# Mutations in a nanobody modelled against a TlpA family disulfide reductase

Target, a TlpA family protein disulfide reductase from Sphingobacterium sp. SGL-16 (possibly one domain of the protein): MNHVRYSQILLDFWASWCGPCRKENPHVVAAYNTFKDKGFTVFGVSLDRDSQKEAWIKAIKDDGLDQWTHVSDLKFWSNEAALKYGVTGIPQNYLIDPSGKIIAKNLRGEQLHKTLEALLK

Starting binder, a nanobody (VHH) of 121 residues: QVQLQESGGGLVQPGGSLRLSCAASGRTSGAIEMSWFRQAPGKEREFVATARVSDGRTFYADSVQGRFTVSRDNAKNTVYLQMNSLKPEDTAVYYCAIALLTPTGIIRPYWGQGTQVTVSS

The predicted pose of the binder on its target:
């Protein structure tokens, strides 16, 4: 019987209107597909505003992000999670271990893959 | 470095109108959106309105929809907020923000110092 545990979570701050975020999304999808069976998952937090809820949902589907959980309070730059984590610009992310400790941040492109490869073997 | 200067705040009676202005100076290349936020005493800063730079589309908070109009003068890097049918609940410090795409590929908001709007009979 196969046993899947989440040992690493990427907390990913983005938005549908954020061009650089959309450019990074394929890298996040590739990392998810490579490492999901080794305990990796993503948790998306969107800085979309209320008037862009449909654009946010469409972006999740268009970019292939519908494989993991997405949340937003739809408060744009006043997003409460973003404020709590000190996010002052996007894209931004945090890699979180099972204890809830942040063990890496701002992992983009190939750096995301390399970091997960080192941690999940 | 970008600097934002708000003007046009003041004291107005309920039902009255005010027009706020915000001029951006310094480094404004990479501008994505210019926005208005407000913060009432004892409350957190909240989104009011946005004008997108690329196509001029506008977005509003539900609480101001139909009463406030945001607009932008491309030539002057200036955003305006026309506030009509003002209510005591609109009393707040109004902040201008500009979202810039940085050379490192991050979209970051920069904030003005605010202008006081007081709606009182």
């Amino acid at each position: 019987m196969n046993h899947v545990r989440y040992s690493q979570i990427l907390l990913d701050f983005w938005a549908s209107w954020c061009g650089p975020c959309r450019k990074e999304n394929p890298h996040v999808v590739a990392a998810y597909n490579t490492f999901k069976d080794k305990g990796f998952t993503v948790f998306g937090v969107s800085l979309d505003r209320d008037s862009q809820k449909e654009a946010w949902i469409k972006a999740i589907k268009d970019d292939g992000l519908d494989q993991w959980t997405h949340v937003s309070d739809l408060k744009f730059w006043s997003n409460e999670a973003a404020l709590k984590y000190g996010v002052t610009g996007i894209p931004q992310n945090y890699l979180i271990d099972p204890s809830g400790k942040i063990i890496a941040k701002n992992l983009r492109g190939e750096q995301l893959h390399k970091t997960l490869e080192a941690l999940l073997k | 470095q970008v600097q934002l200067q708000e003007s046009g705040g003041g004291l107005v009676q309920p039902g009255g109108s005010l027009r706020l202005s915000c001029a951006a100076s310094g480094r404004t290349s990479g501008a994505i959106e210019m926005s208005w936020f407000r913060q009432a005493p004892g409350k957190e800063r909240e989104f009011v309105a946005t004008a997108r730079v690329s196509d001029g589309r506008t977005f509003y908070a539900d609480s101001v929809q139909g009463r406030f109009t945001v607009s932008r003068d491309n030539a002057k890097n200036t955003v305006y907020l026309q506030m009509n049918s003002l209510k005591p609940e609109d009393t707040a410090v109004y902040y201008c923000a500009i979202a810039l795409l940085t050379p490192t590929g991050i979209i970051r908001p920069y904030w003005g110092q605010g202008t006081q709007v007081t709606v009182s009979s």

The site comprised the target's Trp17–Pro20 segment and nearby Lys23, the Arg49–Gln52 loop, the Lys75–Ser78 loop with Glu80 beyond it, the Thr88–Pro91 loop, and Arg108. Residues are numbered sequentially along each chain rather than by an antibody scheme, and both chains have an Arg108. Every structure and every statement about binding here came from computation, not from experiment.

In the starting model, the binder's CDR3 lay across target Pro20, Trp77 and the Thr88–Pro91 loop. Binder Phe37 and Phe47 met target Phe76, while binder Glu33 formed a salt bridge with target Arg49. Each mutant was made from, and compared with, the working design, meaning the highest-ranked sequence up to that point.

## CDR3 around target Trp77

The R108G mutant was predicted to bind more weakly than the starting design. The binder's Arg108, in CDR3, had donated a hydrogen bond to the backbone of target Thr88, and with glycine in its place no reliable pose was obtained. Glycine has no side chain to reach the target and makes a loop more flexible, and either effect may have contributed. The starting sequence remained the working design.

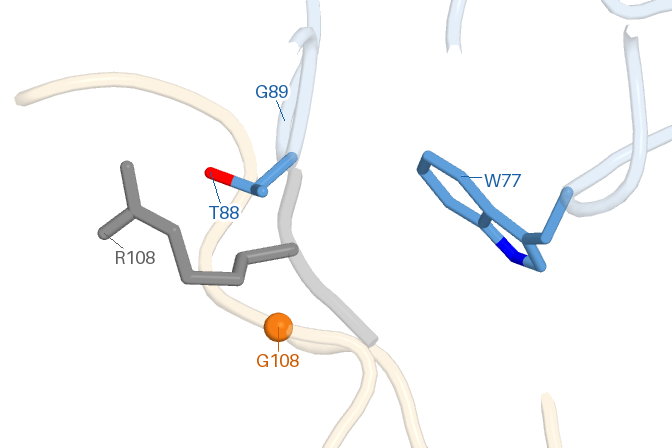
R108G laid onto the earlier pose near target Trp77, Thr88 and Gly89, with the old side chain in gray, the new residue in orange and target residues in blue. Throughout, dashed lines are the polar contacts of just the one model drawn; some don't hold up in repeat predictions, and the text doesn't count them.

I107R also ranked lower and was not kept. Binder Ile107 had rested against target Trp17, Cys18, Pro20 and Trp77, while its backbone hydrogen-bonded to that of target Ile90. The arginine mutant could not be placed with confidence. A long, charged side chain was probably a poor match for this largely nonpolar patch, where its charge would be hard to satisfy.

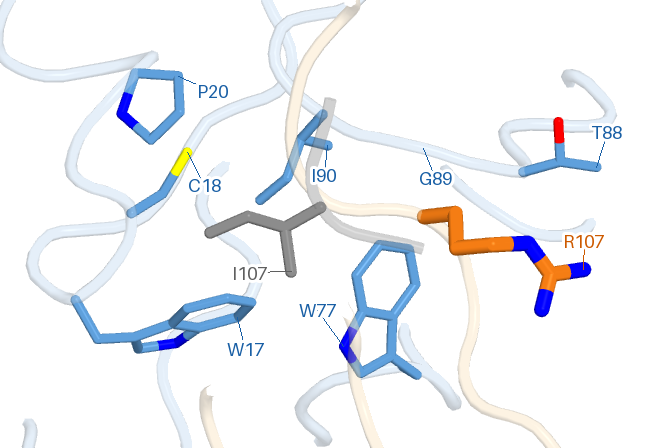
I107R with target Trp17, Cys18, Pro20, Trp77, Thr88, Gly89 and Ile90.

I107L was predicted to bind much more weakly, and it too was set aside. No dependable pose remained to compare with the packing and backbone pairing of isoleucine. Leucine is the same size and similarly hydrophobic, but it branches one carbon farther from the backbone. The result suggested that shape mattered at this position as well as nonpolar character.

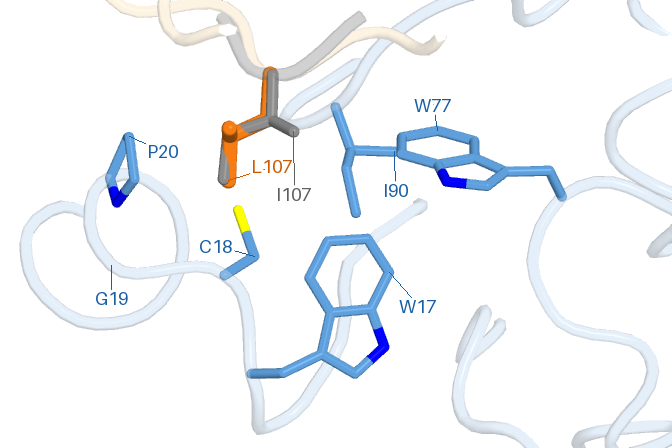
I107L with target Trp17, Cys18, Gly19, Pro20, Trp77 and Ile90.

A99I left the ranking essentially unchanged. Alanine at this CDR3 position only grazed target Trp77, and the larger isoleucine did no more. Elsewhere, binder Ile107 lost its packing against Trp77, and the hydrogen bonds from binder Thr104 to target Arg108 and from binder Arg108 to target Thr88 disappeared. The contacts did not explain why these losses carried no clear cost. Ala99 was retained.

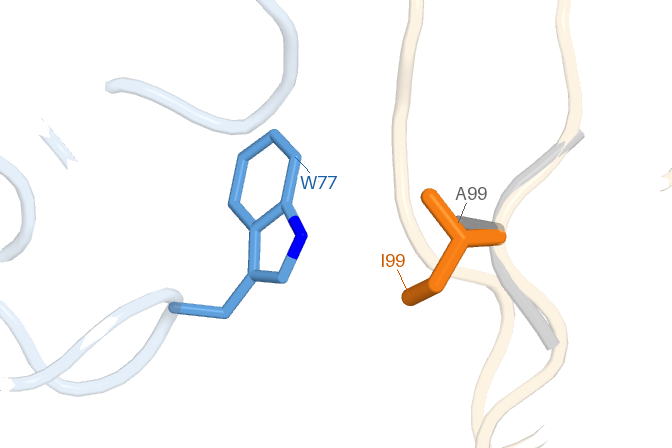
A99I beside target Trp77.

## CDR3 beside target Pro20

The G105E mutant was predicted to bind more tightly and became the working design. Binder Gly105 had made only marginal contact with target Pro20, Ile90, Pro91 and Arg108. Glutamate packed against Pro20, formed a salt bridge with target Lys23 and made a backbone hydrogen bond to target Arg108. Its methylene groups could cover the proline ring while its carboxylate reached a positive charge, a plausible basis for the gain. Binder Arg108 lost its hydrogen bond to target Thr88, so that bond alone probably did not account for the R108G result.

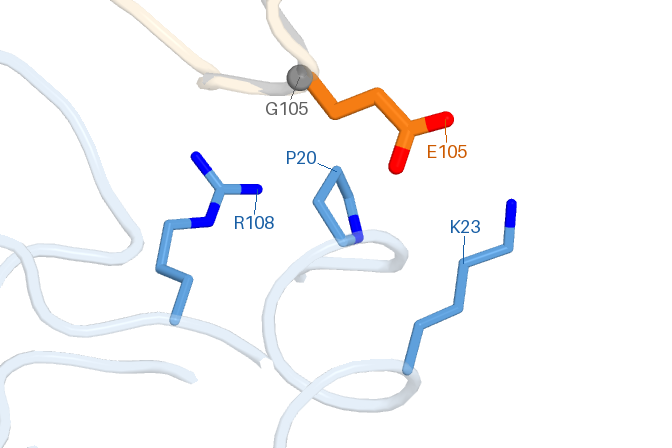
G105E with target Pro20, Lys23 and Arg108.

E105W ranked far lower, so glutamate stayed. The contacts with target Pro20, Lys23 and Arg108 were gone, and the nanobody adopted a different pose. There the tryptophan lay against target Val71, Glu80, Ala81 and Lys84, with a backbone hydrogen bond to target Tyr85. These new contacts reflected the relocation of the binder, and they suggested that the original space could not readily accommodate a bulky, uncharged ring.

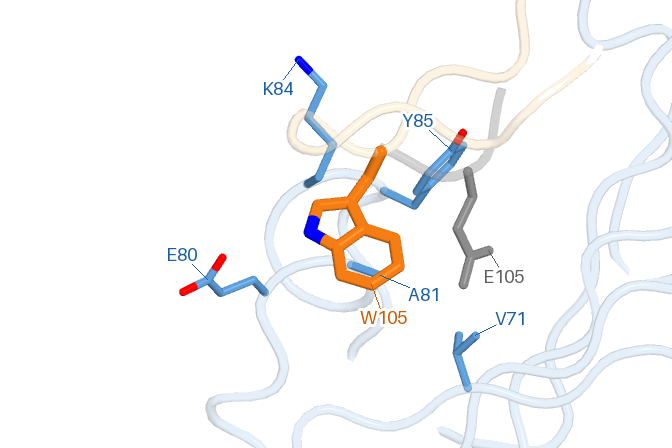
E105W, with the previous binder laid onto the new pose, near target Val71, Glu80, Ala81, Lys84 and Tyr85.

## CDR1 and the flanks of CDR3

S35A was expected to help, and it was carried forward alongside G105E. Both serine and alanine at this CDR1 position lay at the very edge of contact with target Phe76. The visible change was in binder Arg108, which regained its hydrogen bond to the backbone of target Thr88, formed another with that residue and packed against it. Removing a hydroxyl near an aromatic ring may have been favorable, or may have let CDR3 settle differently, but the local contacts did not establish a cause.

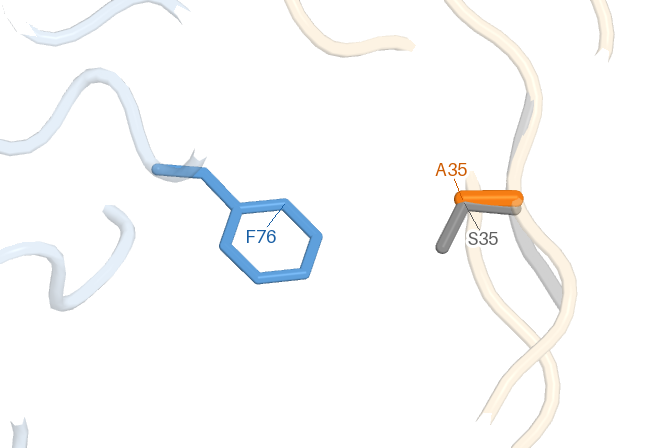
S35A beside target Phe76.

P109H was predicted to weaken binding greatly and was rejected. Binder Pro109, in CDR3, had packed against target Trp77, whereas the histidine mutant gave no trustworthy pose. Proline both restrains the backbone and offers a compact nonpolar ring to an aromatic partner. Histidine, which is larger and more polar, probably replaced neither function.

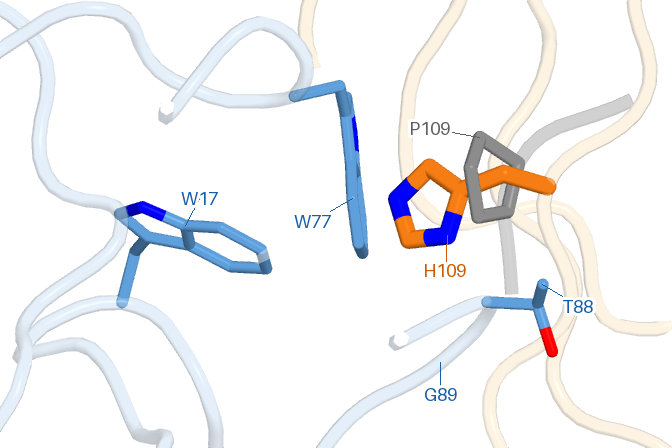
P109H laid onto the earlier pose near target Trp17, Trp77, Thr88 and Gly89.

T104S ranked about level with the working design, which therefore kept threonine. Either residue at this CDR3 position made a backbone hydrogen bond to target Arg108. Because that bond used the binder's main chain, the methyl group that distinguishes threonine from serine appeared to contribute little.

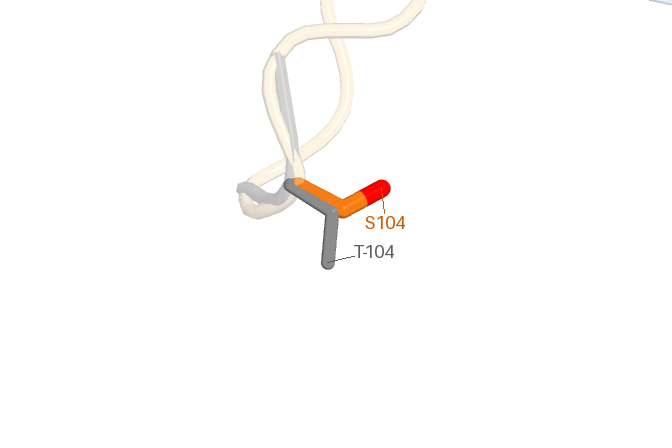
T104S, with no target residue close enough to be drawn.

The I32T mutant ranked higher, and the mutation joined S35A+G105E in the working design. Neither isoleucine nor threonine at this CDR1 position made a persistent contact with the target. The only contact gained was packing between binder Phe59, in CDR2, and target Ser51. Threonine keeps the branching of isoleucine while being smaller and more polar, so an indirect effect on the binder's loops was possible, although the contacts left the reason open.

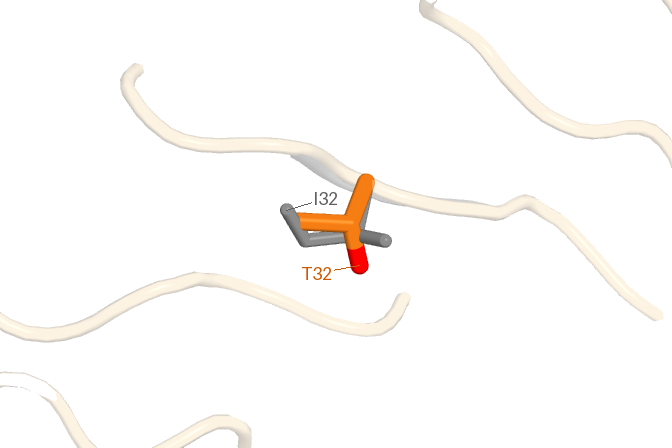
I32T, with no target residue near enough to be shown.

## The CDR3 contact face and the CDR1 periphery

I107T was expected to hurt substantially and was not adopted. Isoleucine had still packed against target Trp17, Cys18, Pro20 and Trp77 and paired with the backbone of target Ile90, but the threonine mutant had no convincing pose. Threonine branches at the same carbon as isoleucine, yet it is shorter and carries a hydroxyl. Together with the arginine and leucine results, this implied a need for the size, shape and hydrophobicity of isoleucine in combination.

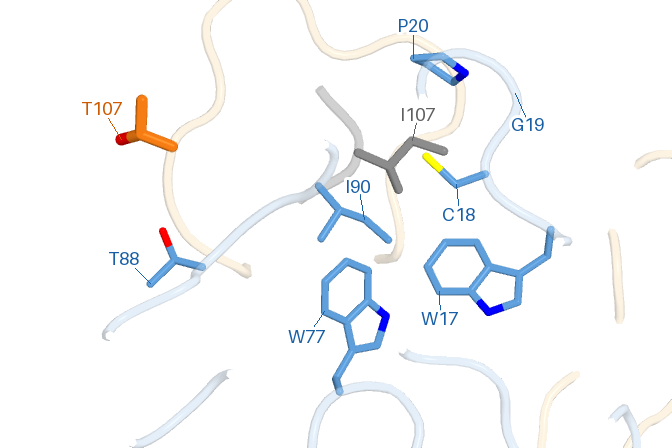
I107T laid onto the earlier pose near target Trp17, Cys18, Gly19, Pro20, Trp77, Thr88 and Ile90.

G30N made no appreciable difference to predicted binding, and glycine was retained. This CDR1 position had no lasting contact with the target before or after the mutation. A small polar side chain was apparently tolerated there but found no partner.

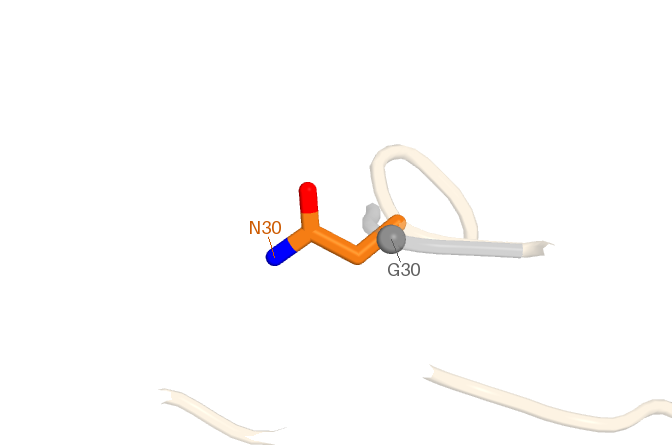
G30N, with no target residue within drawing range.

T104S, now tested in the design carrying I32T, again ranked about the same and was not kept. The backbone hydrogen bond to target Arg108 persisted. Binder Phe59 lost its packing against target Ser51 without an evident penalty, which cautioned against crediting that contact for the benefit of I32T.

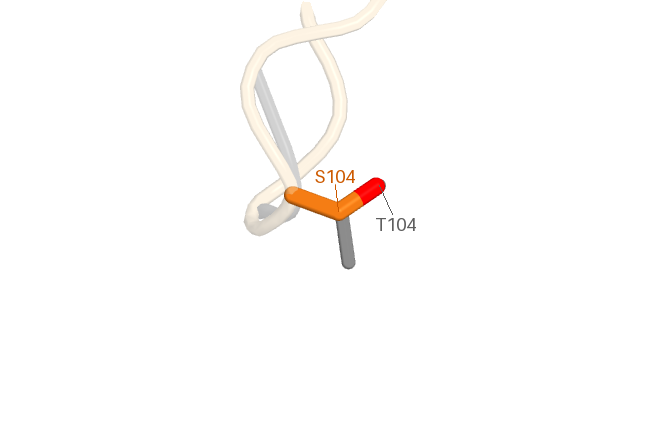
T104S in the design carrying I32T, with no target residue close enough to be drawn.

With P109L, predicted binding was much weaker, so proline stayed. Leucine still packed against target Trp77 and added a backbone-to-backbone hydrogen bond with target Thr88, while binder Arg108 gained packing against target Gly89. However, that arginine lost its bond to the Thr88 backbone, binder Ile107 lost contact with target Trp77, and binder Phe59 lost contact with target Gln52. Since both histidine and leucine fared poorly, proline probably helped hold CDR3 in a shape that positioned its neighbors.

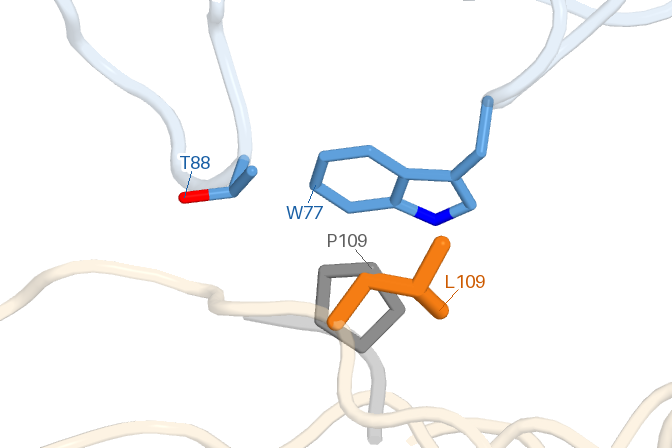
P109L with target Trp77 and Thr88.

I107L, repeated in the working design carrying I32T+S35A+G105E, again ranked far lower and was discarded. This time a pose was obtained, in which leucine reproduced the packing against target Trp17, Cys18, Pro20 and Trp77 and the backbone pairing with target Ile90. Only the contact between binder Phe59 and target Ser51 was lost, as it had been without penalty in T104S. The contacts thus did not explain the large drop. A poorer fit was one possibility, as was the loss of isoleucine's preference for an extended backbone.

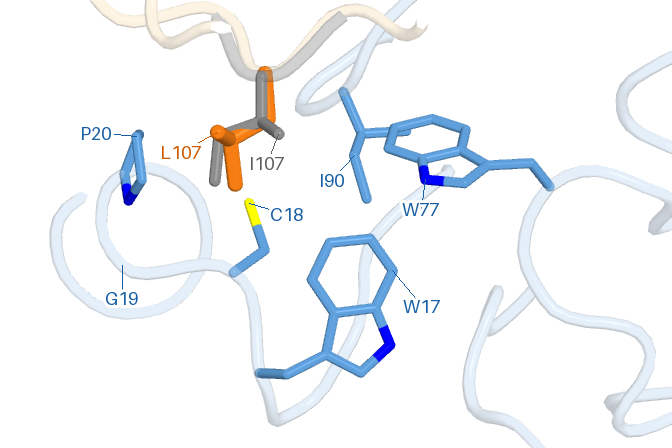
I107L in the design carrying I32T+S35A+G105E, with target Trp17, Cys18, Gly19, Pro20, Trp77 and Ile90.

## The interface as a whole

The best design overall carried I32T+S35A+G105E. It ranked far above the start, and its interface was modelled with confidence.

Final sequence: QVQLQESGGGLVQPGGSLRLSCAASGRTSGATEMAWFRQAPGKEREFVATARVSDGRTFYADSVQGRFTVSRDNAKNTVYLQMNSLKPEDTAVYYCAIALLTPTEIIRPYWGQGTQVTVSS

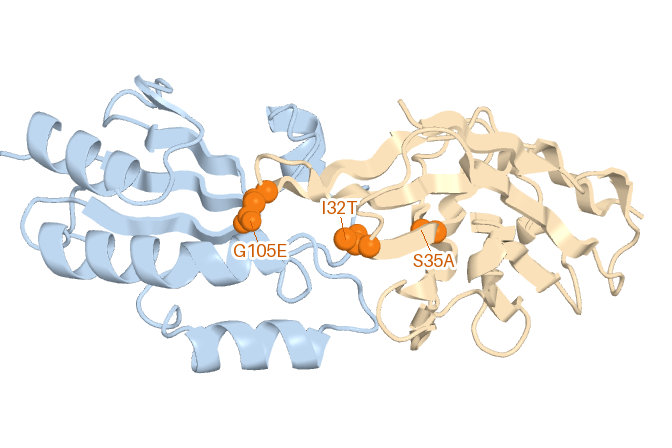
The whole final complex, with the target in pale blue, the binder in pale orange and the side chains that differ from the start as orange spheres.

The predictions favored a CDR3 with isoleucine at 107, fitted against target Trp17, Cys18, Pro20 and Trp77 and paired with the backbone of target Ile90. They also favored proline at 109 against target Trp77 and arginine at 108 beside target Thr88. Glutamate was preferred at 105, where the final model retained its packing on target Pro20 and its backbone bond to target Arg108, though not the salt bridge to Lys23. Alanine at 35 and threonine at 32 were favored for reasons that seemed indirect, while the mutations tried at 30, 99 and 104 mattered little.

The rest of the modelled interface was not tested by mutation. Binder Phe37, Phe47 and Trp111 supplied aromatic packing around target Phe76 and Trp77, and binder Glu33, Thr50 and Phe59 engaged target Arg49. Binder Leu101 and Ile106 added nonpolar contact with target Pro20 and Gly89–Ile90, respectively. Binder Glu44 and Asp62 remained close to like charges on target Glu80 and Asp50, with unknown effect.

The predictions argued against a bulky aromatic at binder position 105, glycine at 108, histidine or leucine at 109, and a charged, polar or even differently branched hydrophobic side chain at 107.